Q: What is the target, and where does the binder sit on it?

The target sequence is: MIPLYKGGNPLRYAEKLLKETGIKVTPQRSEILEILSNTRSHPGVENIYQQVREKFPSVSLATVYKTVELFVRRGIIQELCITRDVSRYDARVEPHPHVTCISCGKVEDVEGLPLENLIESAERVTGYKIMKEETMYFGYCKDCRDN

The starting binder sequence is: NEDELLELLEKDGSVDEFLAFYKSVFRMFDLEDEDDPSEEQKKFDKEFDKFYEILKKGKPKTEEEREKLREKFEKLMKNLEKLVRAYEEKKAKQ

This is the structural model for those sequences.
């Protein structure tokens, strides 16, 4: 386990990851990666933008969007395609299931599913070498299901 | 189709389709990251930001607000046309 280091140099983890992946380090890029690495809310670009502006009031939406797209292309975050037009982002790039609320748009991890053999079973049944798995459930969250 | 997008923005007030449109611009033209943007890209990005600021106020409620949204959308589309032509000229040179 890599210890989180919030009391020291605030750019150390994000800066290190950017350097290791060959991405030029800028304060805005480091902040965007820090935001994504410290949340499980699966934010969209607009939410990321509003948070970045708290520290960088002059940052443009275009800069935030380009940065997020760069991070997806380099594999340090993943894109969750909720619909054709709606994407959310996740710094945990290893495949894992998600659920989205069709009423309020909340996106959550699905933990504790017994999925360990599902990919192996799919390979056995199809004969494919499976390189990628994406699982998204759609429903109503606790706050929306009774309204 | 840009007319269909504008109609959705006027009715829905949602920014999701506007952001999806911007994403398609990046992916369609295989644009470089921000380290080396063209002048056309910089201008388009500036107009994109201006249009977003209008959208985040919510859907237009008056005819005056709808006309302002249309005017800004047309300006954004003019800058997109310039970006597209500049990209096509570069591609033709190989």

A: The target is a transcriptional repressor from Bacillota. Its site includes a helical stretch from Leu61 to Arg73, the adjoining Ser60, and patches around Arg29, Glu46, Glu79 and Asp85. The 94-residue minibinder meets it with helices 2 and 3 and the loop between them. All structures and binding effects here are computed predictions, not measurements. Each trial edits the template, meaning the best design so far, and is compared with it.

Q: What does V15A/Y22H/D35N/Y52L do?

A: It is predicted to weaken binding and is dropped. In the binder's loop, Asn35 lacks the charge that paired Asp35 with target Arg29. On helix 3, Tyr52 hydrogen-bonds to target Glu46 and lies against Tyr49 and Leu61, whereas leucine keeps only Leu61. On helix 2, His22 hydrogen-bonds to target Tyr65 but leaves Ala62, and Ala15 gives up a faint contact with Glu46. Any of these losses could contribute.

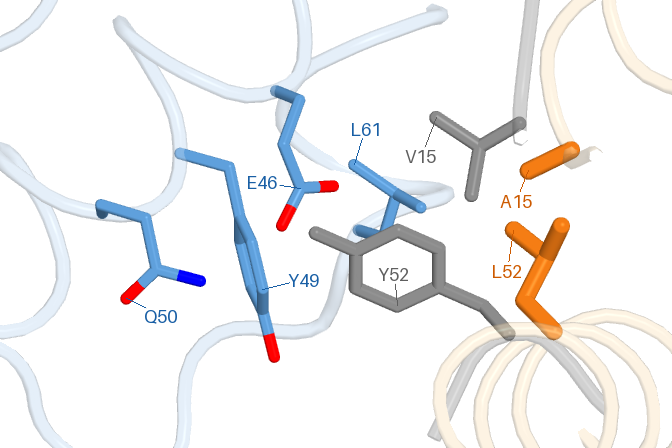
Y52L and V15A beside target Glu46, Tyr49 and Leu61, with old side chains gray, new ones orange and target residues blue. In every panel, a dashed line is a polar contact in that particular model; the text follows the consensus of the predictions, so the two can differ.

Q: What about A20N?

A: Predicted binding is essentially unchanged, so the template stays. On helix 2, asparagine rests against target Asp85 as alanine does and adds a hydrogen bond to it, while binder Leu31 meets target Arg73. The new bond may only repay the cost of taking polar groups out of water.

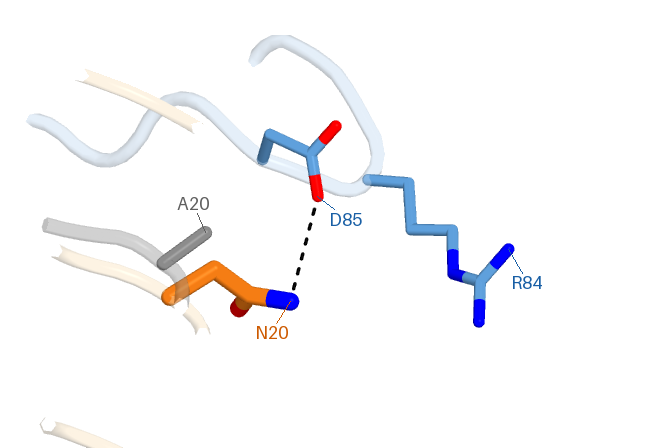
A20N next to target Arg84 and Asp85.

Q: How does E17K/A20H/F26R fare?

A: It outperforms the template in silico and replaces it. All the edits lie on helix 2. Lys17 turns a like-charge pairing with target Asp85 into a salt bridge. His20 keeps alanine's contact with Asp85 and hydrogen-bonds to the target's Arg84 backbone. Arg26 lies against target Lys66, as phenylalanine does. Relieving charge repulsion plausibly helps, but no edit is isolated.

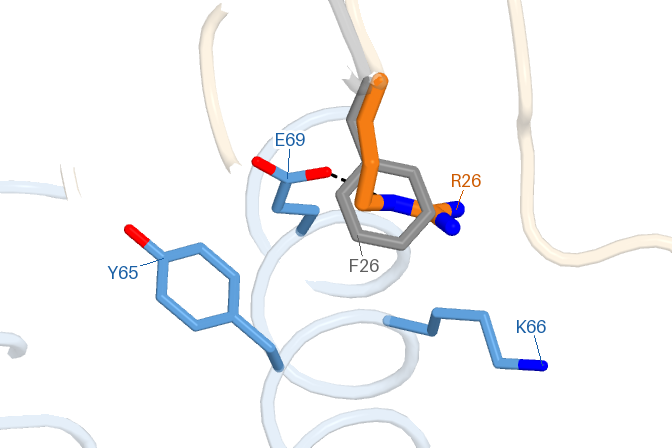
F26R with target Tyr65, Lys66 and Glu69.

Q: And K17Q/Y22K/D33E/E53N?

A: This trial is predicted to impair binding severely. No reliable bound arrangement emerges, so only the old contacts offer clues. On helix 2, the edits remove Lys17's charge, paired with target Asp85, and Tyr22's ring, set against target Ala62 and Tyr65. These seem likelier causes than replacing binder Asp33 and Glu53, which only graze the target.

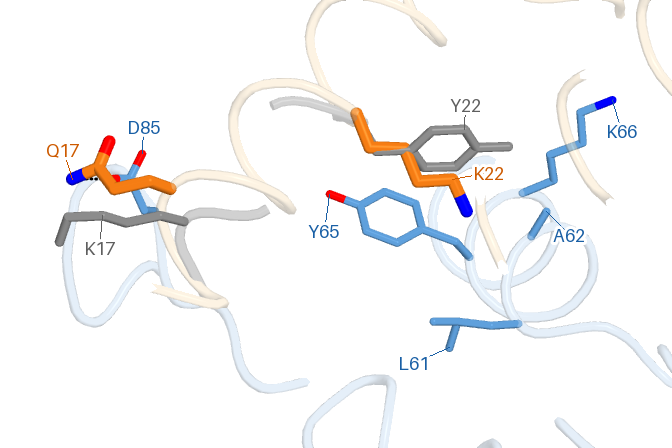
Y22K and K17Q with target Ala62, Tyr65 and Asp85.

Q: What happens with D49L?

A: The edit is predicted to diminish binding sharply, leaving the binder's placement uncertain. Asp49, on helix 3, hydrogen-bonds to target Ser60 and the backbone of Leu61 and Ala62. Exposed backbone NH groups at the start of a helix suit a carboxylate, and leucine would probably cover them without satisfying them.

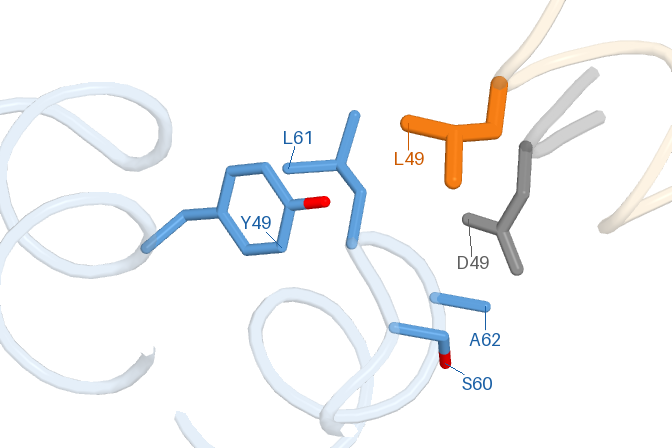
D49L facing target Ser60, Leu61 and Ala62.

Q: What comes of R26H/D45V/D49N?

A: It underperforms by a wide margin in silico, with no dependable model of the complex. In the template, binder Arg26 touches target Lys66, and Asp45 on helix 3 forms a salt bridge with that lysine. Valine cannot make this bridge, and Asn49 removes the charge facing the target's Leu61 and Ala62 backbone. The effects cannot be separated.

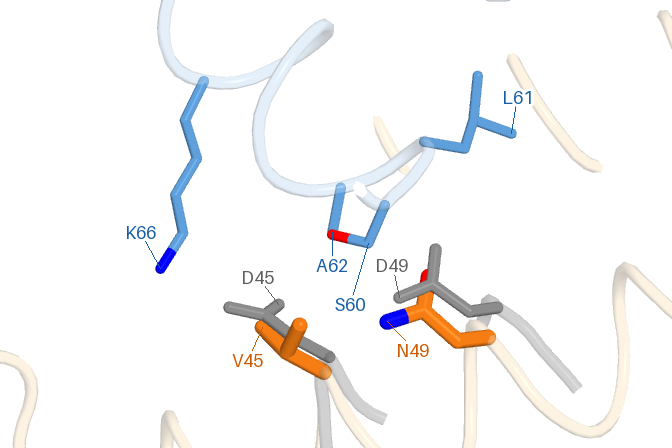
D49N and D45V near target Ser60, Leu61, Ala62 and Lys66.

Q: And D45S?

A: It is predicted to weaken binding greatly. Binder Asp45 sits against target Ala62 while pairing with Lys66, but the shorter, neutral serine hardly reaches either. Binder Asp49 also loses its hydrogen bond to target Ser60, which suggests that Asp45 helps hold its neighbor in place.

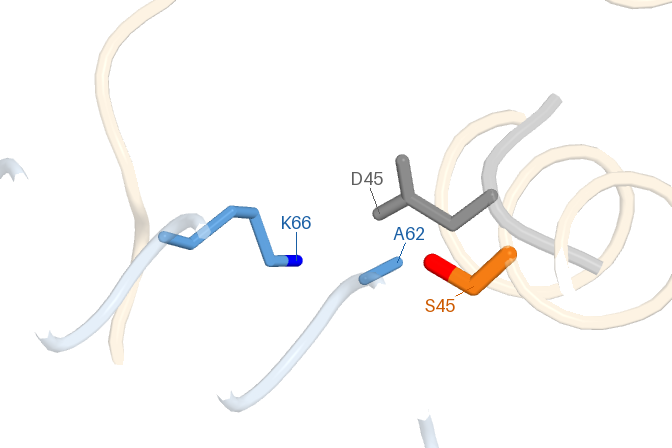
D45S beside target Ala62 and Lys66.

Q: What does H20E/D35Q/D45M do?

A: The combination is predicted to impair binding heavily, and its new contacts cannot be assigned with confidence. Glu20 replaces the histidine bonded to the target's Arg84 backbone and could repel target Asp85. Gln35 and Met45 remove the binder charges paired with target Arg29 and Lys66, respectively.

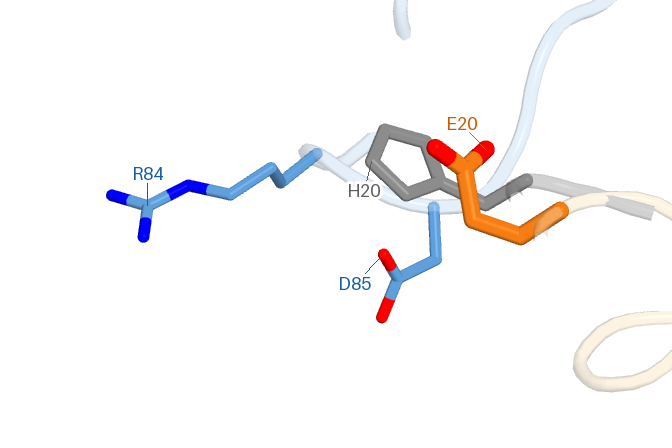
H20E alongside target Arg84 and Asp85.

Q: How about D36N/D49N?

A: It underperforms in silico and is set aside. Binder loop position 36 has no lasting target contact in either form. Asn49 keeps the hydrogen bond to the target's Leu61 backbone but loses those to Ser60 and Ala62. An amide appears to be an incomplete substitute for the carboxylate, although D36N may also matter.

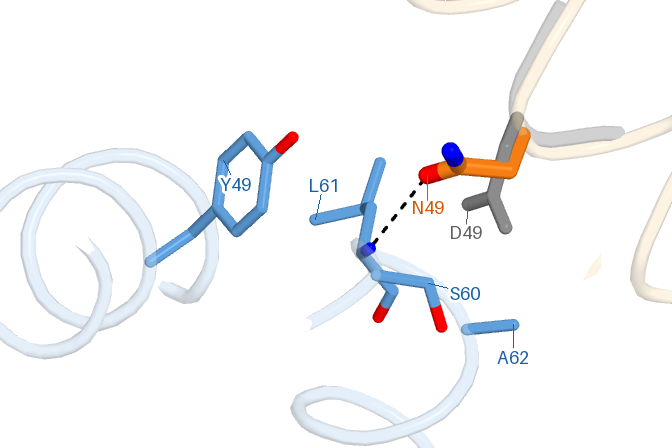
D49N with target Ser60, Leu61 and Ala62.

Q: What happens with L19M/Y22Q/K23R/R27K?

A: These helix 2 edits are predicted to diminish binding substantially. Met19 trades contact with target Glu46 for Leu61, and Gln22 keeps target Tyr65 but loses Ala62. Arg23 retains the salt bridge to target Glu79 and adds one to Glu69, while Lys27 loses arginine's bridge to Glu79. Keeping a charge does not guarantee keeping its contacts.

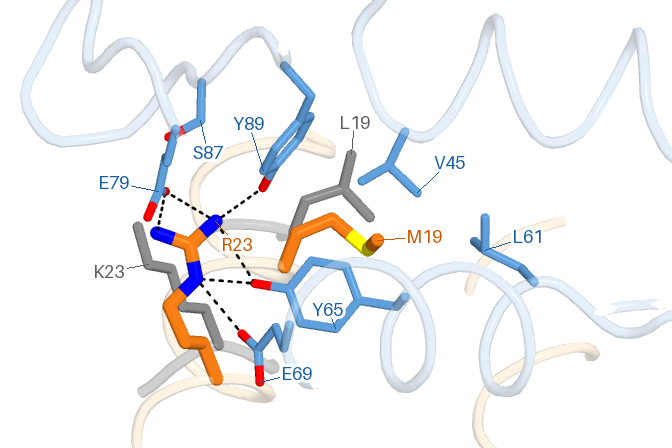
K23R and L19M among target Leu61, Tyr65, Glu69 and Glu79.

Q: And L8E?

A: It is predicted to boost binding and joins the template. Position 8, on helix 1, makes no persistent target contact as leucine or glutamate. Elsewhere, binder Lys17 settles against target Asp85, and binder Lys23 parts from target Tyr65. These contacts do not explain the gain.

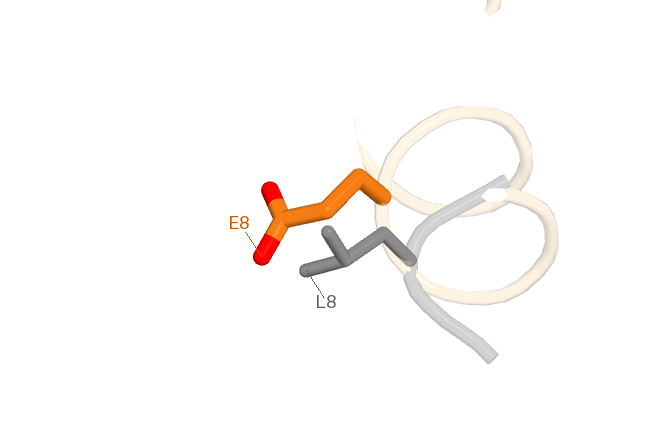
L8E on the binder, with no target residue close enough to draw.

Q: How does K23F/R26W/D33Y fare?

A: In silico, it underperforms badly. Phe23 lies against target Tyr65 and Glu69 but forfeits lysine's salt bridge to Glu79. In the loop, Tyr33 exchanges aspartate's bridge to target Arg73 for contact with Arg29, Lys66 and Leu70. Binder Trp26 still touches Lys66, and binder Lys17 loses its bridge to target Asp85. Aromatic packing apparently cannot make up for the lost charge pairs.

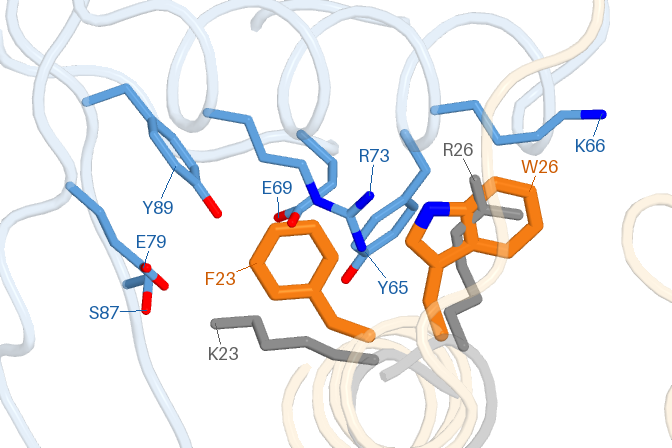
K23F and R26W near target Tyr65, Lys66, Glu69 and Glu79.

Q: What about E32Y/Q41E?

A: The pair is predicted to strengthen binding and is carried forward. In the binder's loop, Glu32 has no stable target partner, whereas Tyr32 rests against target Arg73. On helix 3, Glu41 only brushes target Lys66, where glutamine sits more closely. Binder Tyr22 and Lys23 also regain contacts, including Lys23's hydrogen bond to target Ser87. Aromatic rings pair well with arginine, which may contribute.

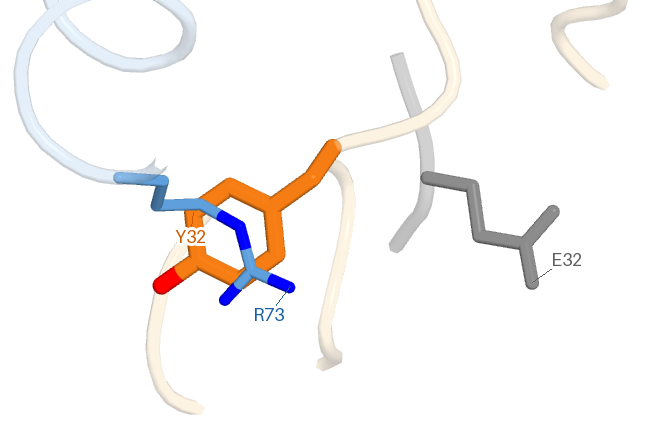
E32Y next to target Arg73.

Q: What comes of E34K/D35Q?

A: These loop edits are predicted to impair binding severely. Binder Glu34 touches target Lys66 and hydrogen-bonds to the Thr67 backbone, while lysine does neither. Gln35 loses the salt bridge to target Arg29 and only skims that patch. Binder Tyr32 also leaves target Arg73, which pairs with binder Asp30. A less acidic loop probably suits this basic surface poorly.

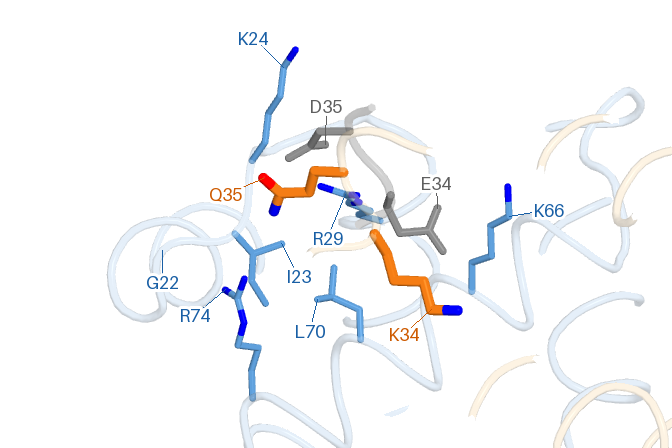
D35Q and E34K with target Lys24, Arg29 and Lys66.

Q: And H20A/E34P/I54V/K93R?

A: This set is predicted to improve binding and becomes the template. Pro34 trades glutamate's contacts with target Lys66 and Thr67 for nonpolar contact with Leu70, and may stiffen the loop. Ala20 gives up target Arg84 but still touches Asp85. Binder positions 54 and 93, on helices 3 and 4, stay off the interface. Binder Arg26 takes over from Arg27 in a salt bridge to target Glu69. No single edit can be credited.

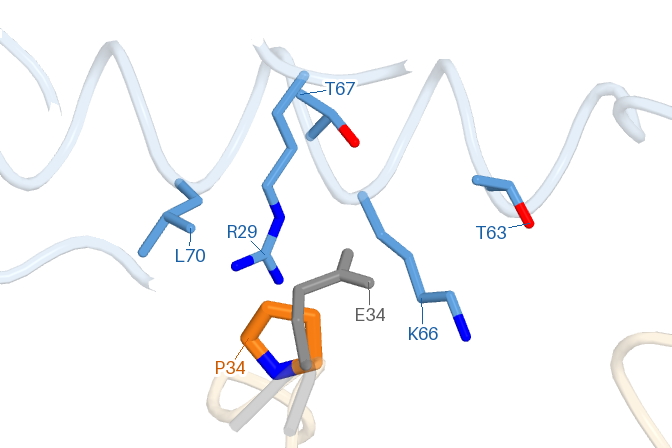
E34P beside target Lys66, Thr67 and Leu70.

Q: What does E41D/D49H do?

A: It is predicted to weaken binding greatly, so the template stands. Asp41 turns a faint contact with target Lys66 into a salt bridge, but binder Arg26 loses its bridge to target Glu69. His49 touches target Tyr49 and Ser60 and still bonds to the Leu61 backbone, yet lacks aspartate's hydrogen bonds to Ser60 and Ala62. That loss is a likely cause, given the other trials at this position.

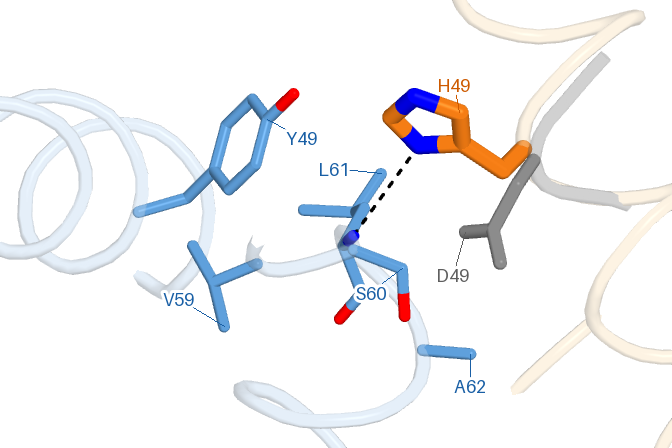
D49H facing target Tyr49, Ser60, Leu61 and Ala62.

Q: Which design is best overall?

A: The one carrying L8E/E17K/F26R/E32Y/E34P/Q41E/I54V/K93R, with position 20 back at alanine. It far outperforms the starting design in silico, and its interface is predicted with confidence.

Its sequence is: NEDELLEELEKDGSVDKFLAFYKSVRRMFDLYDPDDPSEEEKKFDKEFDKFYEVLKKGKPKTEEEREKLREKFEKLMKNLEKLVRAYEEKKARQ

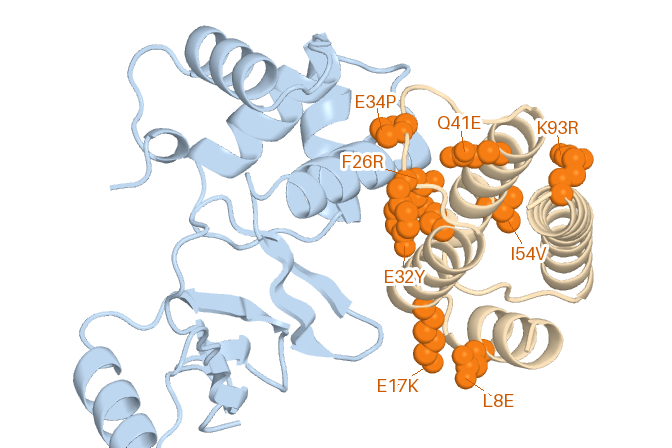
The final complex, with the target pale blue, the binder pale orange and side chains that differ from the start as orange spheres.

Q: What does this target want from a binder?

A: The predictions most clearly favor aspartates on helix 3: Asp49 for target Ser60 and the Leu61 and Ala62 backbone, and Asp45 for target Lys66. Single edits support both. Beside them, the binder's aromatic Phe48 and Tyr52 cover target Leu61.

Combined edits give less direct support to Tyr22 against target Tyr65, Lys23 and Arg26 opposite target Glu79 and Glu69, and an acidic Asp35 for target Arg29. The favored loop also sets Tyr32 against target Arg73 and Pro34 against target Leu70. Binder position 20 accepts alanine, asparagine or histidine.

The predictions argue against neutralizing binder Asp35, Asp45 or Asp49, even with similar amides, against removing Tyr22's ring, and against trading established salt bridges for aromatic bulk.